Reading an antibody interface on RelE, mutant by mutant

The surface this antibody Fv covers on RelE, an addiction module toxin from Nocardia, runs from a strand through a short loop into a helix rich in charged side chains. It also takes in part of a second helix near the C-terminus.

Target sequence: MPSVYSGQEELRWVGDALDRLRELPQPVQRGLGYGLHRVQTGQTPLDFKPMPTVGSGAFELRFRDRTGAYRMFYVARFGDVVYVLHTFTKKTQKTAPGDLSVGRDRYRAAEADARKG

Starting design: VH: EVQLLESGGGLVQPGGSLRLSCAASGFTFSDFTMSWVRQAPGKGLEWVSSIWSNGFGIYYADSVKGRFTISRDNSKNTLYLQMNSLRAEDTAVYYCARIPYGSYSGSELSWVWGQGTTVTVSS VL: QAVLTQPASLSASPGASASLTCTLRSGLSIAIYQVYWYQQKPGSPPQYLLRYYSDSNKQQGSGVPSRFSGSKDASANAGILLISGLQSEDEADYYCMIDLNVKEVFGGGTKLTVL

Computed backbone of the complex, before any changes:
Amino acid sequence: MPSVYSGQEELRWVGDALDRLRELPQPVQRGLGYGLHRVQTGQTPLDFKPMPTVGSGAFELRFRDRTGAYRMFYVARFGDVVYVLHTFTKKTQKTAPGDLSVGRDRYRAAEADARKG
Amino acid sequence: EVQLLESGGGLVQPGGSLRLSCAASGFTFSDFTMSWVRQAPGKGLEWVSSIWSNGFGIYYADSVKGRFTISRDNSKNTLYLQMNSLRAEDTAVYYCARIPYGSYSGSELSWVWGQGTTVTVSS
Amino acid sequence: QAVLTQPASLSASPGASASLTCTLRSGLSIAIYQVYWYQQKPGSPPQYLLRYYSDSNKQQGSGVPSRFSGSKDASANAGILLISGLQSEDEADYYCMIDLNVKEVFGGGTKLTVL
Repeated sequence: MPSVYSGQEELRWVGDALDRLRELPQPVQRGLGYGLHRVQTGQTPLDFKPMPTVGSGAFELRFRDRTGAYRMFYVARFGDVVYVLHTFTKKTQKTAPGDLSVGRDRYRAAEADARKG
Repeated sequence: EVQLLESGGGLVQPGGSLRLSCAASGFTFSDFTMSWVRQAPGKGLEWVSSIWSNGFGIYYADSVKGRFTISRDNSKNTLYLQMNSLRAEDTAVYYCARIPYGSYSGSELSWVWGQGTTVTVSS
Repeated sequence: QAVLTQPASLSASPGASASLTCTLRSGLSIAIYQVYWYQQKPGSPPQYLLRYYSDSNKQQGSGVPSRFSGSKDASANAGILLISGLQSEDEADYYCMIDLNVKEVFGGGTKLTVL
């Protein structure tokens, strides 16, 4: 029978990833939020990139407007949960080593969280 | 100064309705996620509902889903909670809260709580 | 079955330290959650104290004394609020909170008595 959850995967926000999203301009919140919604419902985000340097099955949601280039690391391979690892502004062509390090650390934490449940 | 002022609480019978308001001042209301948090007499804090600044993120506790509706009017700097089909267990002080942004580098990252408005559901 | 469990009460002497625990249920790992702490005195709304994710990612609330600090005990799957140098005005209820799937989940609160 149909679930009361309507086929939408749970989100778990690692660290300050949610708080960082909330401080971004409203159009950015809508753009990244829409991308996350597509992931939660089994759809492909419109603008995303695999991020194996963060972890197996990790991806980067991407959004850009005239205020900047915005990114969100996520992983969705751990059961019915989408883990949002990191939300950040991309300041250069390449992802900063600090943002990659945060992504990797939080990927390991998400993996541990998934094993507990 | 940052202020949140709740109103609209009162005594109502089970099955009744109330609409709570929260008037915000001293900050750019349209930039912030807002929440309702309640506290039953002698009990702990219970999250009720949140609404993101952009209106796309609207979320409810399971205990109120389908009965309560959160909304905001950014032009009036006001948060609302429409409460329908009220039950005795909805009796509480209802707080309006501004959710801080998640950077640890700024002073505007503090939670702000209103003084609360009391809702009593009794026959 | 509660997501966050706090002891109902704790007593400590003035000048001592109190360690308030906030235990996350099995099936979830404290390591991924940012733990928020609030103080509430009788008849007043809650006030934000601090949040803690890691030693490099934490935030003290405005005007909150440095004797309040956050940490985690990974083996206990818990967030910790440490209050050192206890003063009589620290007597209050203390709540922890996490964001779980964009829902704010509070612990049941701990009543701290300073004797």

All structures and binding effects described here are computed, and none has been measured. Antibody residues carry a VH or VL label, unlabelled residues belong to RelE, and numbering is sequential along each chain. Each mutant is built on the running best and compared with it.

What does VH Y101L + G102T do to the starting design? Predicted affinity rises sharply, and the pair is carried forward. In CDR-H3, VH Tyr101 lay against Arg22 and Glu23, whereas leucine keeps only Glu23. VH Gly102 hardly reached the target, but threonine rests on Asp19 and hydrogen-bonds through its backbone to Glu23. Neighbouring VH Ser103 gains a bond to Glu23 too. The loop may fit the helix better, though neither mutation can be credited alone.

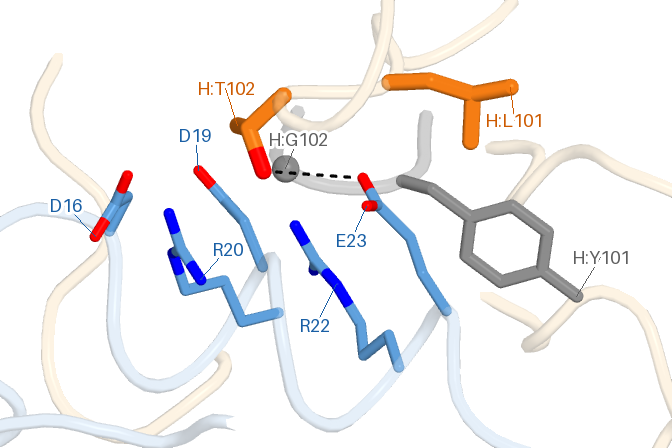
VH Y101L + G102T beside Asp19, Arg22 and Glu23, with old side chains in gray, new ones in orange and target residues in blue. Only one of the repeated predictions is pictured each time, with dashes for its possible hydrogen bonds; the text goes by what most predictions agree on, which may be fewer bonds.

How does VL I32N + D99I fare? It underperforms badly in silico, and no reliable bound arrangement emerges. VL Ile32, in CDR-L1, nestled among Arg12, Val14, Tyr83, Ala109 and Asp113, while VL Asp99, in CDR-L3, formed a salt bridge with Arg22. Putting a polar amide in a partly hydrophobic patch could be costly, as could removing the charge pair.

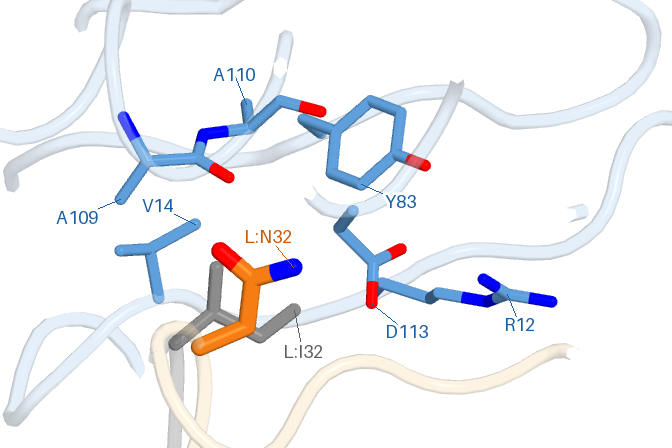
VL I32N laid onto the earlier design's pose, among Arg12, Val14, Tyr83, Ala109 and Asp113.

What about VH T33N + S53A, in CDR-H1 and CDR-H2? The modelled interaction gets much weaker. Both original residues only graze Arg22; the asparagine still does, and the alanine has no consistent partner. Farther off, VL Leu28 loses contact with Arg12 and VL Ile32 with Tyr83, but the local changes explain little.

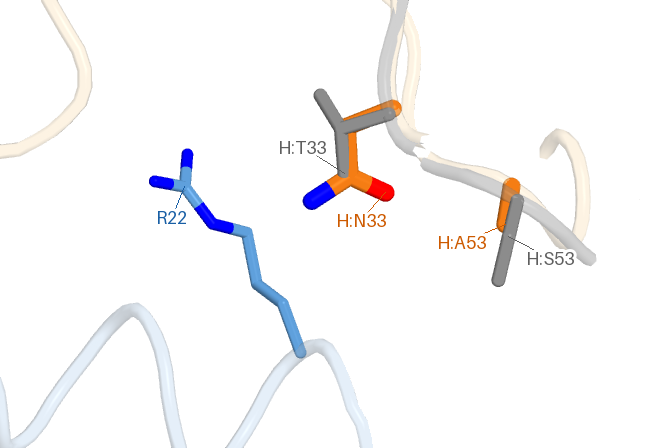
VH T33N + S53A near Arg22.

Does VL Y53W suit CDR-L2? This mutant is predicted to bind far more weakly. Tyrosine lay against Gly15, and tryptophan adds Val14, Arg106, Ala109 and a hydrogen bond to Asp105, although VL Leu28 lets go of Arg12. These contacts do not account for the drop, a reminder that touching more of the target need not improve a design.

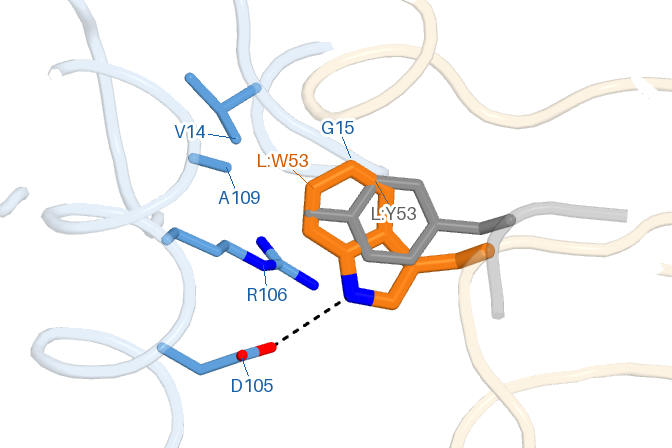
VL Y53W with Val14, Gly15, Asp105, Arg106 and Ala109.

What happens with VH S103R in CDR-H3? Predicted affinity is essentially unchanged, so serine stays. Serine hydrogen-bonds to Glu23 through both backbone and side chain, while arginine simply leans against it. Despite the opposite charges, no salt bridge appears.

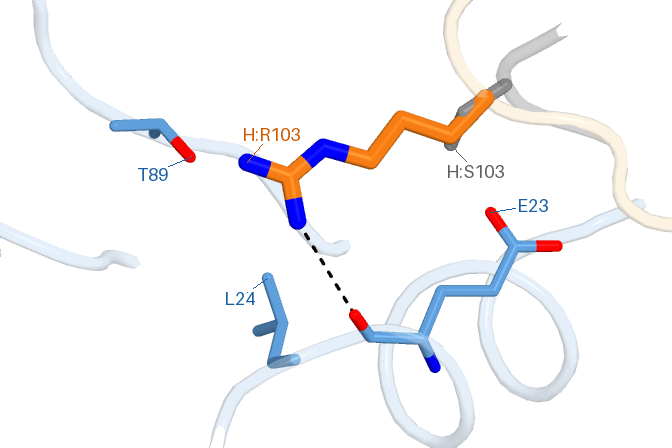
VH S103R near Glu23, Leu24 and Thr89.

And VH T33N by itself? It is expected to be a much weaker binder, so this mutation is harmful even without VH S53A. Threonine and asparagine both just brush Arg22, leaving the cause unclear. One possibility is that the branched threonine helps shape the antibody's own loops.

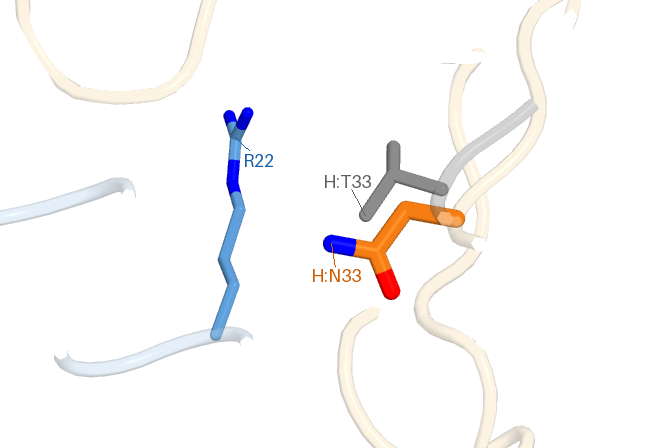
VH T33N alone, near Arg22.

How does CDR-L1 take VL S29Q? Predicted affinity falls steeply. Glutamine keeps serine's contacts with Asp113 and Lys116, including the backbone hydrogen bond to Asp113. Elsewhere, VL Gly27 loses its backbone bond to Arg12 and VH Trp52 gains contact with Leu18, which offers no clear explanation for so large an effect.

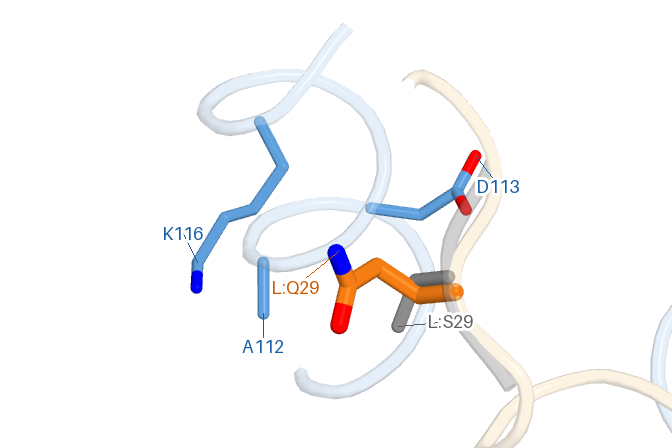
VL S29Q beside Ala112, Asp113 and Lys116.

What comes of VH N54G + VL Q34T? The mutant underperforms the running best by a wide margin in silico. VH Asn54, in CDR-H2, touched Gln26 and hydrogen-bonded to Gln29, whereas glycine scarcely reaches Gln26. VL Gln34, in CDR-L1, lay across Gly15 and Asp16 and bonded to Asp19; the shorter threonine bonds to the Gly15 backbone instead. Losing either polar link to the helix could matter.

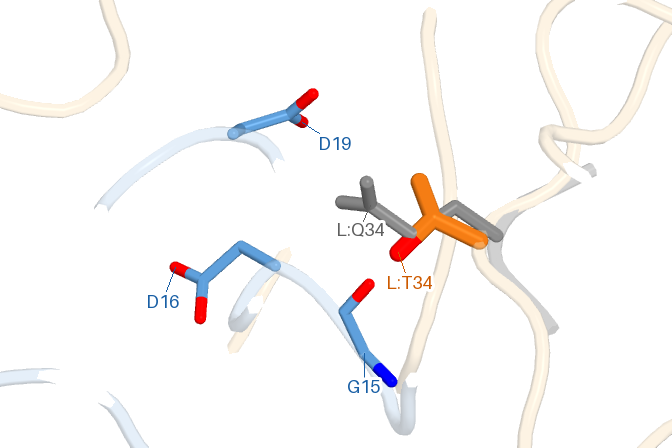
VL Q34T with Gly15, Asp16 and Asp19.

Where does VH T102P + VL Y53F lead? The modelled interaction gets far weaker, and the antibody cannot be placed with confidence. Proline has no backbone NH, so it probably forfeits the bond VH Thr102 made to Glu23. Phenylalanine removes the hydroxyl from the ring that sat on Gly15. Their effects cannot be separated here.

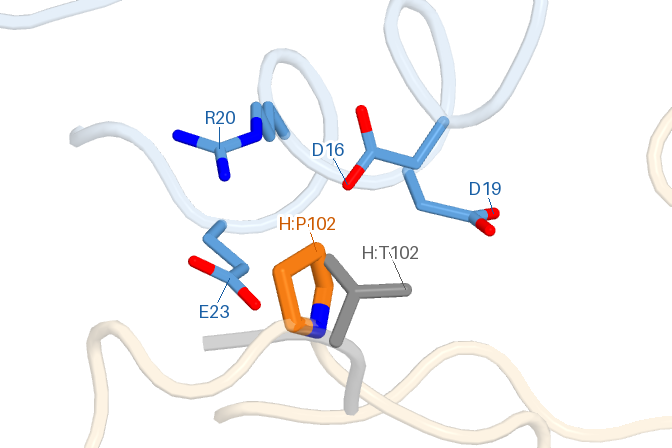
VH T102P near Asp16, Asp19, Arg20 and Glu23.

What is the effect of VH L101D + VL N101D? Predicted affinity falls a long way, again leaving the binding geometry uncertain. VH Leu101 rested on Glu23, and VL Asn101, in CDR-L3, skimmed Glu10, Leu11 and Arg12. Each aspartate would bring a negative charge near a target glutamate, so repulsion is plausible at either site.

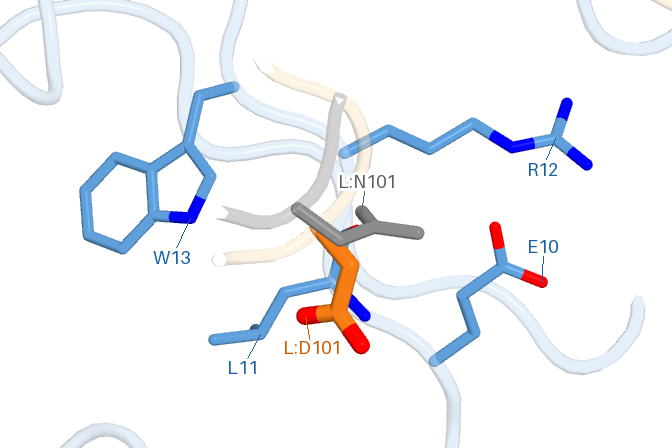
VL N101D alongside Glu10, Leu11, Arg12 and Trp13.

How does VH T102E compare? It is predicted to bind much more weakly. The backbone bond to Glu23 survives, but where neutral threonine met Asp19, a carboxylate now sits close to both Asp16 and Asp19. Repulsion from this acidic patch is the likely cause.

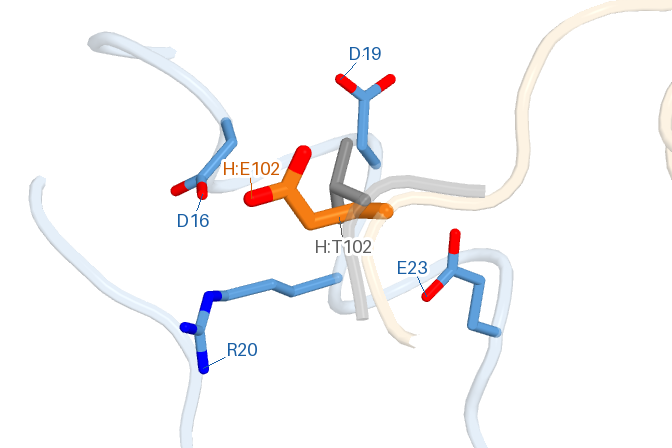
VH T102E with Asp16, Asp19, Arg20 and Glu23.

What does VL G27T do in CDR-L1? It outperforms the running best in silico and takes its place. Glycine's backbone bond to Arg12 disappears, as does the contact between VL Leu28 and Arg12, and threonine makes only glancing contact with Arg12, Lys116 and Gly117. The contacts do not explain the gain, though replacing a flexible glycine might steady the loop.

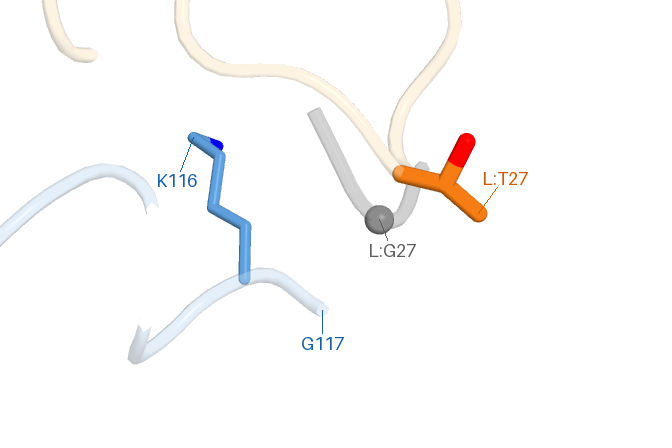
VL G27T near Lys116 and Gly117.

What follows from VH I99R in CDR-H3? The modelled interaction gets stronger, and this mutation is kept as well. Isoleucine barely reached Arg22, whereas arginine lies against it and forms a salt bridge with Asp19. That pairing seems to outweigh both the like charge of Arg22 and the loss of two links, the VL Asp99 salt bridge to Arg22 and the VL Val102 contact with Leu18.

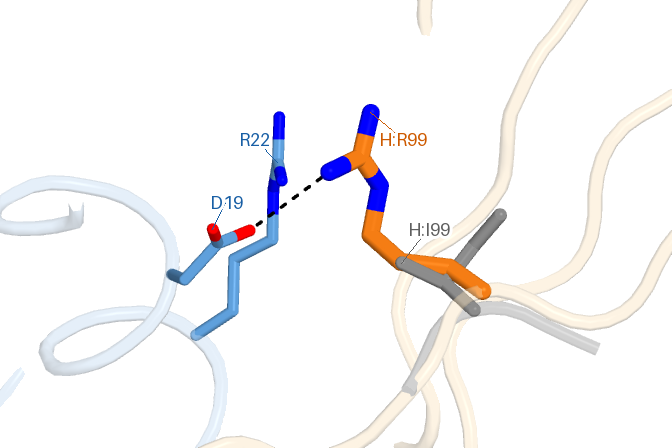
VH I99R beside Asp19 and Arg22.

How does VL Y53N + N101F turn out? It is expected to be a far weaker binder and is set aside. In the running best, VL Tyr53 covers Val14 and Gly15, but asparagine only skirts Gly15 and Arg106. VL Asn101 now hydrogen-bonds to Trp13, and phenylalanine trades that bond for nonpolar contact. Either change could be responsible.

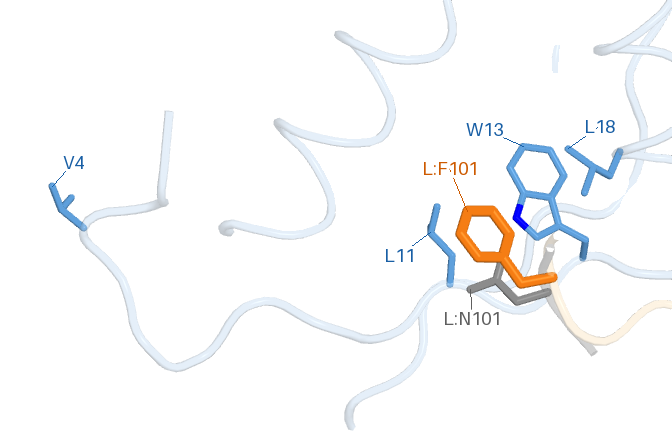
VL N101F among Val4, Leu11, Trp13 and Leu18.

The best design overall carries VH I99R + Y101L + G102T together with VL G27T. It is predicted to bind far more tightly than the start, with a confidently modelled interface.

Final design: VH: EVQLLESGGGLVQPGGSLRLSCAASGFTFSDFTMSWVRQAPGKGLEWVSSIWSNGFGIYYADSVKGRFTISRDNSKNTLYLQMNSLRAEDTAVYYCARRPLTSYSGSELSWVWGQGTTVTVSS VL: QAVLTQPASLSASPGASASLTCTLRSTLSIAIYQVYWYQQKPGSPPQYLLRYYSDSNKQQGSGVPSRFSGSKDASANAGILLISGLQSEDEADYYCMIDLNVKEVFGGGTKLTVL

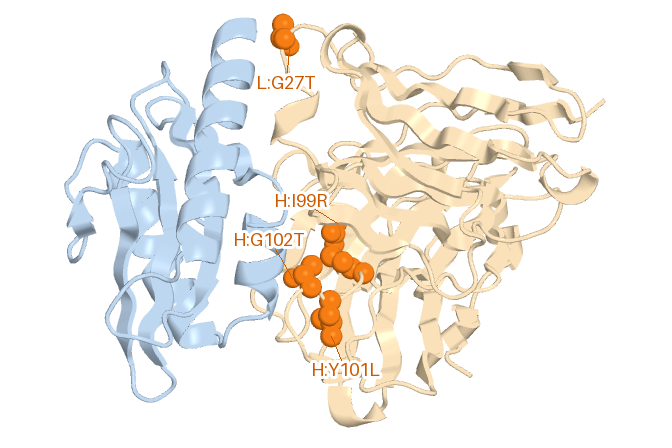
The whole final complex, with RelE in pale blue, the antibody in pale orange and the side chains that differ from the start as orange spheres.

So what does RelE want from a binder? The predictions favor a CDR-H3 that complements Asp19 and Glu23: a positive charge at VH 99, leucine and threonine together at VH 101 and 102, and a hydrogen-bonding serine at VH 103, where arginine does about as well. Farther along that helix, they favor keeping the amide of VH Asn54 by Gln29.

On the light chain, the favored design puts hydrophobic VL Ile32 against Val14 and Ala109, the VL Tyr53 ring over Gly15, and neutral amides at VL 34 and 101 to bond with Asp19 and Trp13, though much of this evidence comes from paired mutations. Small serine is preferred to glutamine at VL 29, and threonine to glycine at VL 27.

The predictions argue against acidic side chains facing the acidic patch, most clearly at VH 102, and probably against proline there too. They also disfavor asparagine at VH 33 and tryptophan at VL 53, even though the larger ring touches more of the target.